Engineer: The target is a surface-adhesin protein E-like domain-containing protein from a Burkholderiaceae bacterium.

Target sequence: MTKFLLLPVFAFSITSNATSWVRVAEDNIQTLYVDKDRLVKREKEVVYWTLINYKNNNISSVIKYKTVCGERKKIQLYFSYYNEPMGRGRIVSQDNWEKSYIPKPGSAKHKVMKFVCQQTE

Starting nanobody, numbered sequentially rather than by an antibody scheme: QVQLQESGGGLVQAGGSLRLSCAGSGRTSDIDEMAWFRQAPGKEREFVSSILIEAGLLVYRDSVKGRFTIARDNAANAVYLQMNSLKPEDTAVYYCAAVSESLGKQYWGQGTQVTVSS

Here is the predicted structure of the unmutated complex.
Amino acid sequence: MTKFLLLPVFAFSITSNATSWVRVAEDNIQTLYVDKDRLVKREKEVVYWTLINYKNNNISSVIKYKTVCGERKKIQLYFSYYNEPMGRGRIVSQDNWEKSYIPKPGSAKHKVMKFVCQQTE
Amino acid sequence: QVQLQESGGGLVQAGGSLRLSCAGSGRTSDIDEMAWFRQAPGKEREFVSSILIEAGLLVYRDSVKGRFTIARDNAANAVYLQMNSLKPEDTAVYYCAAVSESLGKQYWGQGTQVTVSS
Repeated sequence: MTKFLLLPVFAFSITSNATSWVRVAEDNIQTLYVDKDRLVKREKEVVYWTLINYKNNNISSVIKYKTVCGERKKIQLYFSYYNEPMGRGRIVSQDNWEKSYIPKPGSAKHKVMKFVCQQTE
Repeated sequence: QVQLQESGGGLVQAGGSLRLSCAGSGRTSDIDEMAWFRQAPGKEREFVSSILIEAGLLVYRDSVKGRFTIARDNAANAVYLQMNSLKPEDTAVYYCAAVSESLGKQYWGQGTQVTVSS
């Protein structure tokens, strides 16, 4: 006696991004998060993912960085921009061009770099 | 410090066009986004369009998509807003803004009046 029940599975979930976004910094234009599930620290080198919600236009970015802790430089390895906050909706821009820069002391991006460098692996 | 100077506003008939310009000067190396906002009498300031400089990403409010075009002149630190098919509801003071993600700051111009008569 096998009964086949129709399951209403017509609205498929987008693959859940079960990431652990931790809010780390905020200023007048942005809120910054770090994904604790994708943070990898080896000695002084940290590879990590950040998310930024932009307050003016309600888009977001997800960016992969590498930082050598003790150096003030960070290297962007990949970026993507989404048309909704929290990396939701669709990607409207992305690239994997490397770019390095030095966050200003006291800035939200500098606070994120300090946060990831304080994590133990 | 960043200084912004808008120009190109004026009076135009419905269906007409205007081109706004915004020239930036000062410490512009930390600017990540150039944007246009507008404020109609008795209303809150609202986002119109922006360009994210690094990504080259153009963002528009829905009500202006297909009518307005933002463009940037990298060499001149200037941004433009070409406004076509203007409607009376586009009447507002238009403000140029520059956004520094690294400093968590935004800088504003003085605004330029756009008036669209029916």

Analyst: Every structure and binding outcome here is computed, and none is measured.

Engineer: The first mutant has aspartate in place of Ser102, a CDR3 residue that grazes target Lys104 and Ser107. Should I expect that to leave binding intact, or change it?

Analyst: Expect a change for the better. Asp102 also comes near target Lys109, and its negative charge probably suits these lysines, although binder Asp30 loses its salt bridge to target Lys104. The swap is kept.

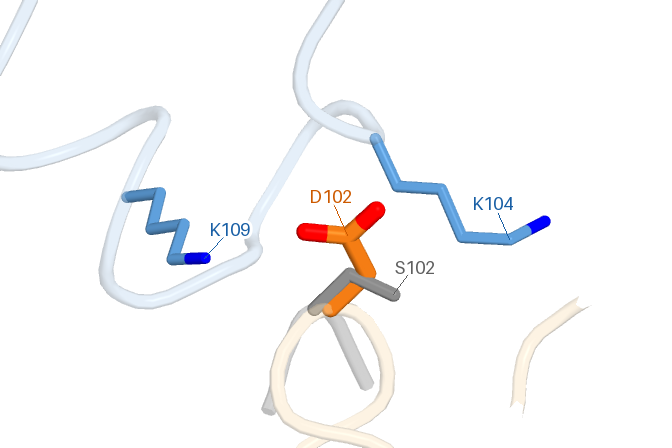
Aspartate (orange) in place of binder Ser102 (gray), with target Lys104 and Lys109 in blue. Throughout, dashed lines are the polar contacts of just the one model drawn; the text goes by what most predictions agree on, which may be fewer bonds.

Engineer: CDR3's Glu101 rests against target Ile29, makes a backbone hydrogen bond to Gln30 and forms a salt bridge with Lys109. Will the target be bound less tightly with arginine in place of Glu101?

Analyst: Yes, far less tightly in the prediction, and no reliable binding pose emerges. In this design, reversing the charge may cost the salt bridge without compensation. Glu101 stays.

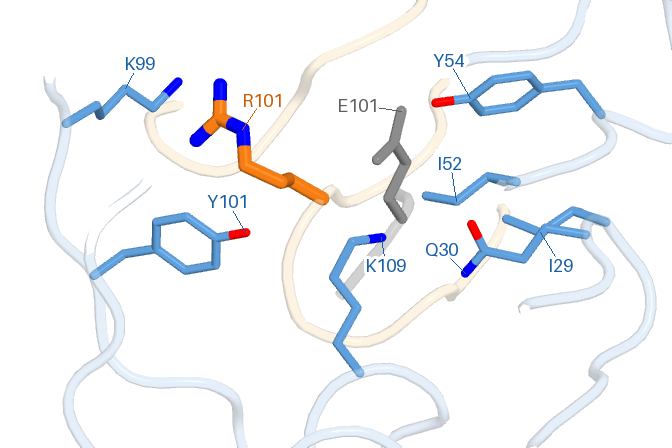
Arginine in place of binder Glu101, with target residues including Ile29, Gln30 and Lys109.

Engineer: Take valine in place of Leu52 in CDR2, plus tryptophan in place of Asp102, glutamate in place of Leu103 and lysine in place of Gly104 in CDR3. Leu52 meets target Ile59 and Tyr81, Asp102 and Leu103 lie by target Lys104, and Gly104 skims target Asp27 through Ile29. Is this mutant predicted to be the better binder?

Analyst: No, it is predicted far worse and is dropped. It has no dependable placement on the target, so I can't single out a swap.

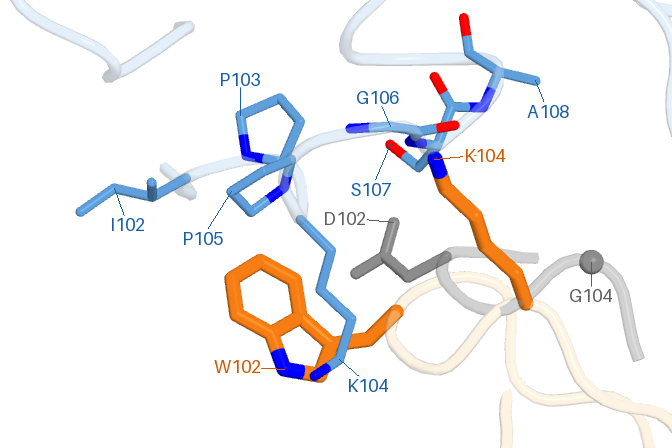
Tryptophan and lysine in place of binder Asp102 and Gly104, overlaid on the earlier pose beside target Ile102 through Ala108.

Engineer: CDR1's Glu33 hydrogen-bonds to target Asn57. Say whether lysine in place of Glu33 raises binding.

Analyst: It doesn't; it lowers predicted binding. Lys33 bonds to target Tyr81 instead, and the binder shifts. Framework Phe37 moves from target Asn56 to Asn57, while binder Phe47 and Leu52 lose target Asn57 and Ile59, respectively. The new bond apparently can't repay the disturbed packing, so Glu33 stays.

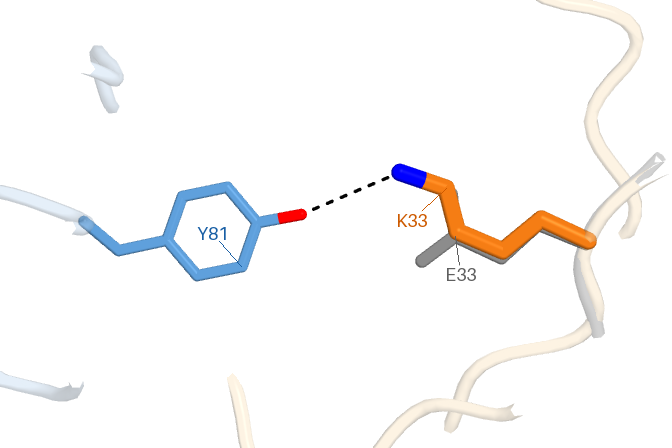
Lysine in place of binder Glu33, with target Tyr81 and the old binder overlaid on the new pose.

Engineer: CDR3's Leu103 lies against target Lys104. What consequence does glutamate in place of Leu103 have by itself?

Analyst: Predicted binding becomes stronger. Glu103 only brushes that lysine, so the benefit may come from general attraction to a positive patch. It joins Asp102 in the best design so far.

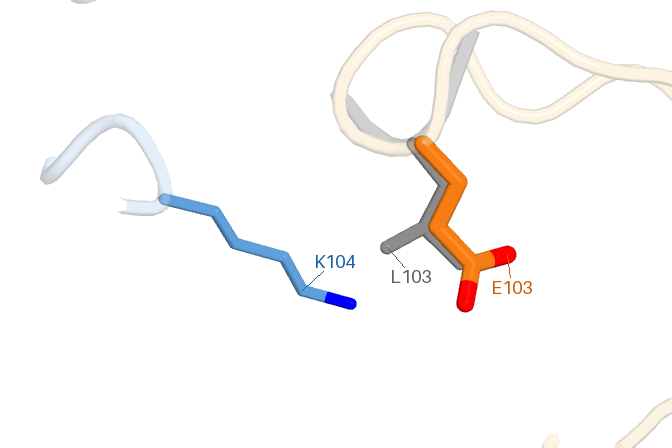
Glutamate in place of binder Leu103, with target Lys104.

Engineer: CDR3's Val99 sits against target Ile29. What's the verdict on isoleucine in place of Val99?

Analyst: Neutral, with predicted binding about unchanged. Ile99 keeps that contact, and binder Asp102 gains contacts with target Pro103 and the Lys104 backbone, to no evident benefit. Either branched hydrophobic residue seems adequate, and Val99 stays.

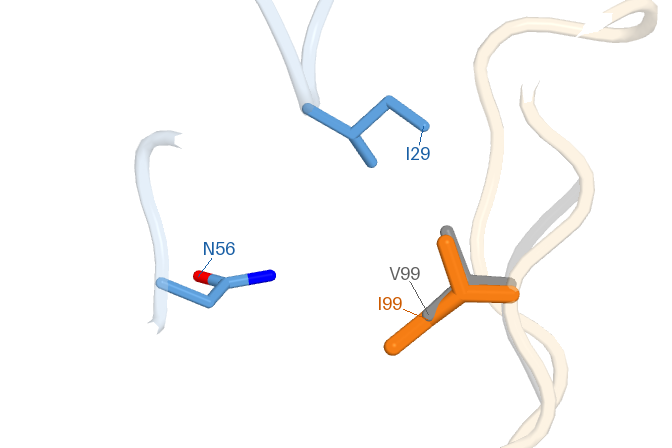
Isoleucine in place of binder Val99, with target Ile29 and Asn56.

Engineer: Now CDR2 gets tyrosine in place of Ser50, alanine in place of Glu54 and aspartate in place of Ala55, with glycine in place of Asp102 in CDR3. In order, the old residues graze target Asn57, pair with Lys99, lean on Phe79 and Tyr81, and touch Lys104. Should I expect binding to hold or change?

Analyst: Expect a large change for the worse, with no convincing pose. Crowding near target Asn57 or a charge against the aromatic rings could contribute, but neither is isolated. None of these swaps is kept.

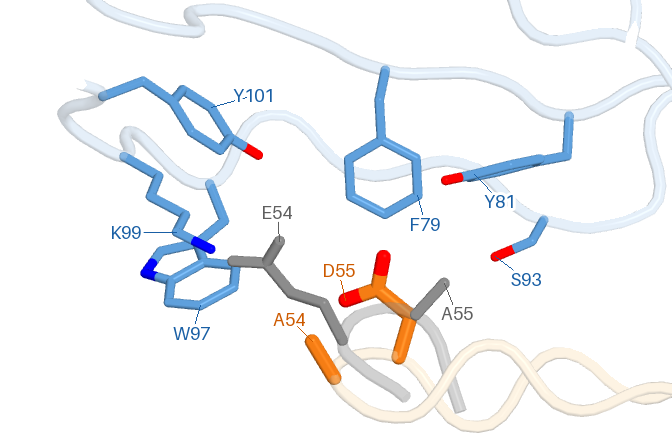
Alanine and aspartate in place of binder Glu54 and Ala55, overlaid on the earlier pose near target Phe79, Tyr81 and Lys99.

Engineer: Will the target be bound less tightly with aspartate in place of Glu54, the CDR2 residue salt-bridged to target Lys99?

Analyst: No, about equally tightly, as modelled. The shorter acid loses its packing against the lysine but keeps the salt bridge, which may be enough. Glu54 stays.

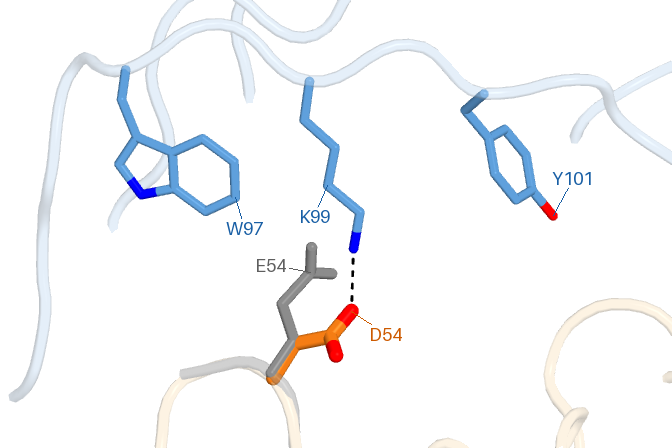
Aspartate in place of binder Glu54, with target Trp97, Lys99 and Tyr101.

Engineer: Back to CDR1's hydrogen bond with target Asn57. Is the mutant with phenylalanine in place of Glu33 predicted to be the better binder?

Analyst: No, it is predicted worse. The ring settles against target Tyr54, which also gains a hydrogen bond from binder Glu101. Both replacements so far give up the acid and its bond to target Asn57, suggesting this loop prefers a hydrogen-bond acceptor. Glu33 is retained.

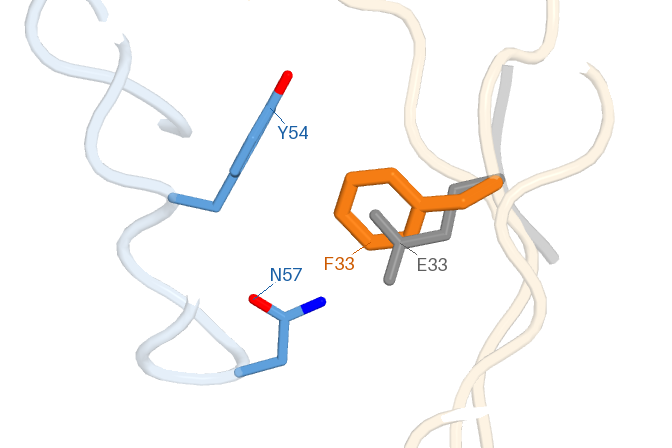
Phenylalanine in place of binder Glu33, with target Tyr54 and Asn57.

Engineer: In CDR3, take serine in place of Asp102, leucine in place of Glu103, alanine in place of Gly104 and aspartate in place of Gln106. The acids adjoin target Lys104, the glycine skims target Asp27 through Ile29, and the glutamine touches target Ile29 and hydrogen-bonds to Asn56. Say whether this raises binding.

Analyst: It doesn't; predicted binding falls sharply. In a different pose, Ser102 only grazes target Lys104 and Leu103 has no stable contact. Ala104 meets target Asp27, while Asp106 still reaches target Ile29 and Asn56. Undoing two helpful swaps plausibly contributes, though the others may too. The mutant is dropped.

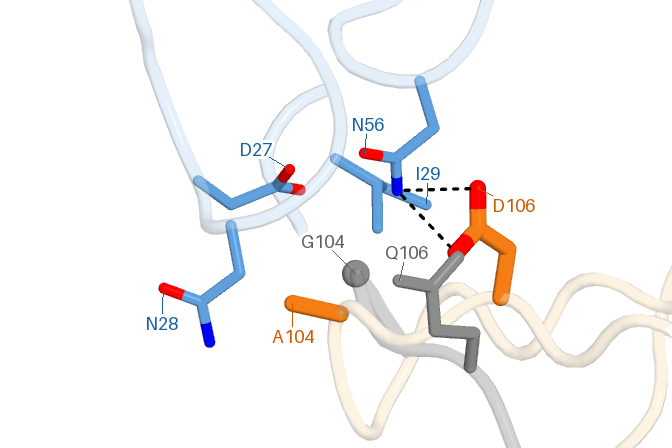
Alanine and aspartate in place of binder Gly104 and Gln106, with target Asp27, Asn28, Ile29 and Asn56.

Engineer: Consider lysine in place of Arg27 and leucine in place of Glu33 in CDR1, with phenylalanine in place of Glu54 and methionine in place of Leu57 in CDR2. Arg27 sits near the like-charged target Lys104, the glutamates engage target Asn57 and Lys99, and Leu57 touches target Tyr81 and Val92. What consequence does this have?

Analyst: Predicted binding becomes much weaker, and no trustworthy pose remains. Removing both acids' polar contacts is a possible cause, but the effects can't be separated. Nothing carries forward.

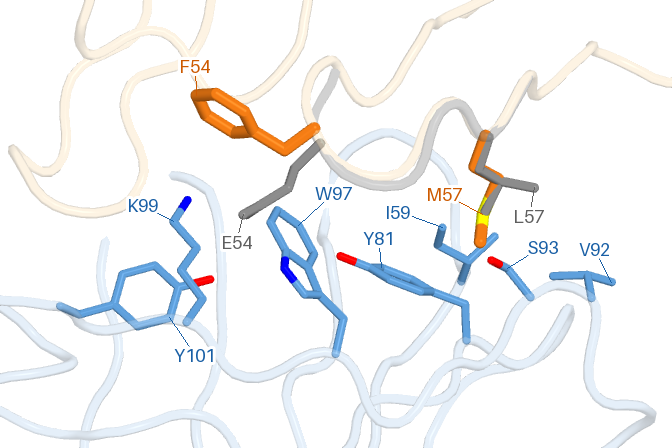
Phenylalanine and methionine in place of binder Glu54 and Leu57, overlaid on the earlier pose near target Tyr81, Val92 and Lys99.

Engineer: Next is valine in place of Met34 in CDR1, with valine in place of Ser100, serine in place of Asp102 and threonine in place of Gln106 in CDR3. Met34 has no lasting target contact, Ser100 brushes target Ile29, Asp102 meets target Lys104, and Gln106 spans target Ile29 and Asn56. What's the verdict?

Analyst: Unfavorable, with far weaker predicted binding and no settled pose. Losing the helpful Asp102 and shortening residue 106 might both matter. This set is discarded.

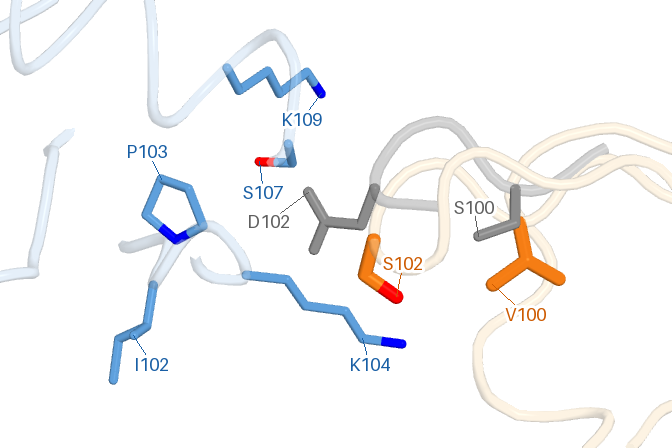
Valine and serine in place of binder Ser100 and Asp102, overlaid on the earlier pose near target Lys104, Ser107 and Lys109.

Engineer: CDR2's Val59 nestles against target Ile59. Should I expect alanine in place of Val59 to leave binding intact, or change it?

Analyst: Expect a change much for the worse. Alanine scarcely reaches the isoleucine, and binder Glu33 loses its bond to target Asn57. Valine's bulk probably supports the neighboring contacts too, and it stays.

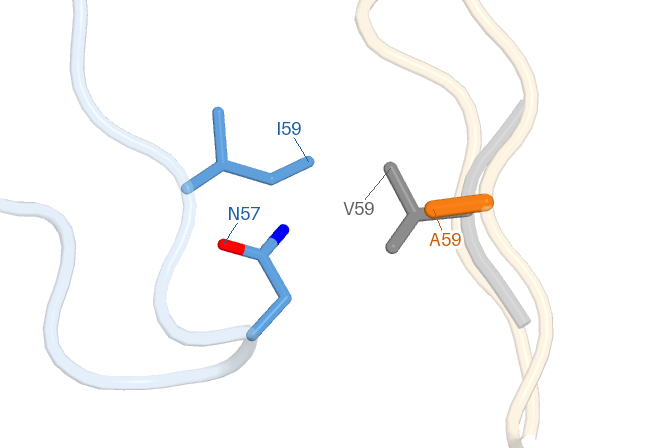
Alanine in place of binder Val59, with target Asn57 and Ile59.

Engineer: This mutant spans all three CDRs: valine in place of Met34, aspartate in place of Glu54, isoleucine in place of Ser100 and arginine in place of Glu101. Met34 lacks a steady target partner, and Ser100 grazes target Ile29. The glutamates pair with target Lys99 and Lys109, and Glu101 also contacts target Ile29 and Gln30. Will the target be bound less tightly?

Analyst: No, more tightly, by prediction. Both salt bridges go, but Asp54 and Arg101 each hydrogen-bond to target Tyr81. Arg101 also lies against target Ile29 and Tyr54 and keeps the backbone bond to Gln30. Binder Glu33 switches its bond to target Asn56, while binder Ser50 takes up target Asn57. Val34 and Ile100 make no persistent target contact.

Arginine alone was very harmful in an earlier design and Asp54 alone was neutral, so the gain seems to depend on context, perhaps through rearranged loops. All four swaps enter the best design so far.

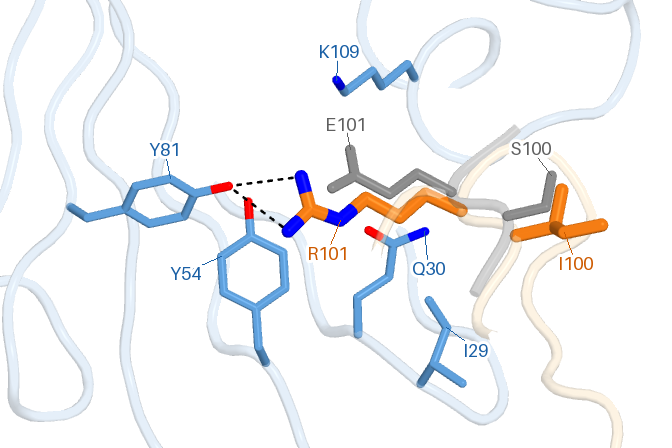
Isoleucine and arginine in place of binder Ser100 and Glu101, with target Ile29, Gln30, Tyr54, Tyr81 and Lys109.

Engineer: CDR2's Gly56 makes no regular contact with the target. Is the mutant with asparagine in place of Gly56 predicted to be the better binder?

Analyst: No, it is predicted far worse, without a reliable pose. Contacts don't explain this; the loop may need a backbone shape that favors glycine. Gly56 stays.

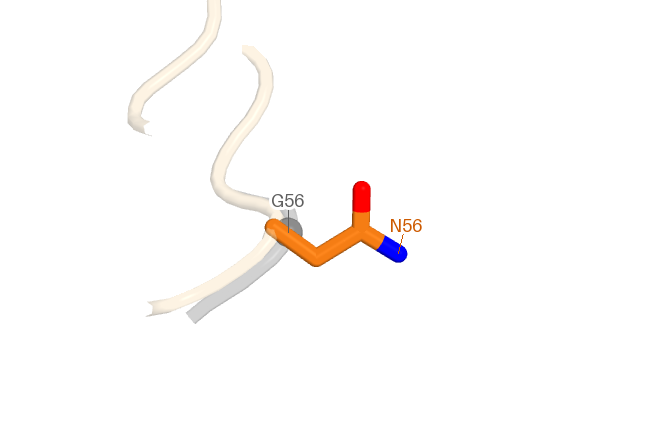
Asparagine in place of binder Gly56, overlaid on the earlier pose.

Engineer: CDR3's Gly104 now shares a backbone-to-backbone hydrogen bond with target Asn28. Say whether histidine in place of Gly104 raises binding.

Analyst: It doesn't; it greatly lowers predicted binding and leaves the pose uncertain. A side chain may obstruct the close approach of the backbones, so the swap is rejected.

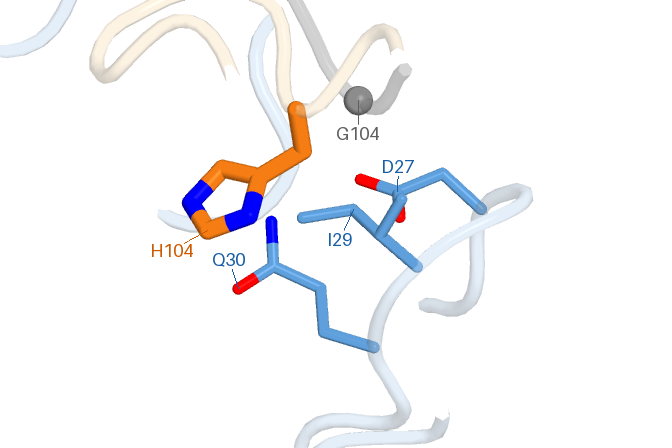
Histidine in place of binder Gly104, overlaid on the earlier pose near target Asp27, Ile29 and Gln30.

Engineer: At that same backbone contact with target Asn28, what consequence does alanine in place of Gly104 have?

Analyst: Computed binding again becomes much weaker, with no clear pose. Even a methyl group seems too much, whether for lack of room or because the loop needs glycine's backbone freedom. Gly104 stays.

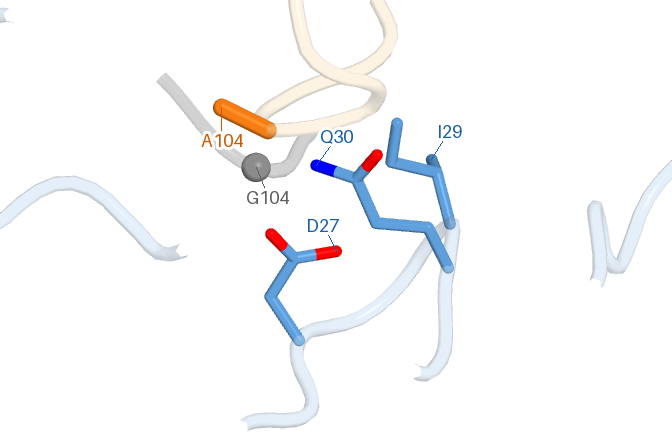
Alanine in place of binder Gly104, overlaid on the earlier pose near target Asp27, Ile29 and Gln30.

Engineer: Which design is best overall?

Analyst: The one carrying Val34, Asp54, Ile100, Arg101, Asp102 and Glu103. It is predicted to bind far better than the starting nanobody, with a confidently modelled interface.

Final sequence: QVQLQESGGGLVQAGGSLRLSCAGSGRTSDIDEVAWFRQAPGKEREFVSSILIDAGLLVYRDSVKGRFTIARDNAANAVYLQMNSLKPEDTAVYYCAAVIRDEGKQYWGQGTQVTVSS

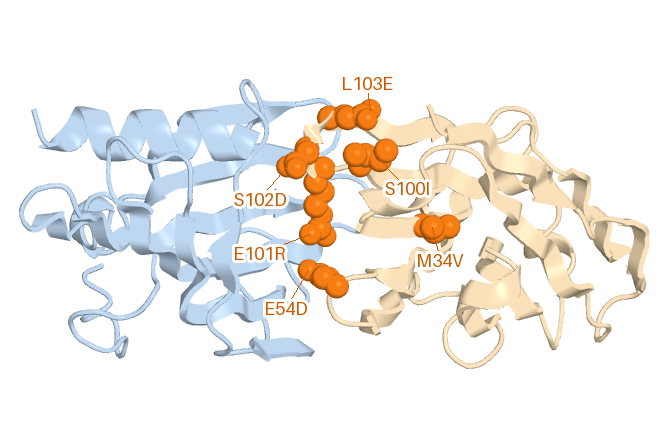
The final complex, with the target pale blue, the binder pale orange and side chains that differ from the start as orange spheres.

Engineer: What does this target want from a binder?

Analyst: The predictions favor hydrophobic CDR2 side chains against its strands: binder Leu52, Ala55 and Leu57 around target Tyr81, and binder Val59 on target Ile59. Binder Asp54 and Arg101 add hydrogen bonds to that tyrosine, an arrangement seen only alongside Val34 and Ile100.

At target Asn56 and Asn57, they favor hydrogen bonds from binder Glu33, Ser50 and Gln106, backed by framework Phe37 and Phe47. Target Ile29 suits valine or isoleucine at binder position 99, and the region around target Lys104 suits acids at binder positions 102 and 103.

On the binder, the predictions argue against replacing Gly56 or Gly104, shrinking Val59, putting lysine or phenylalanine at position 33, or introducing Arg101 on its own.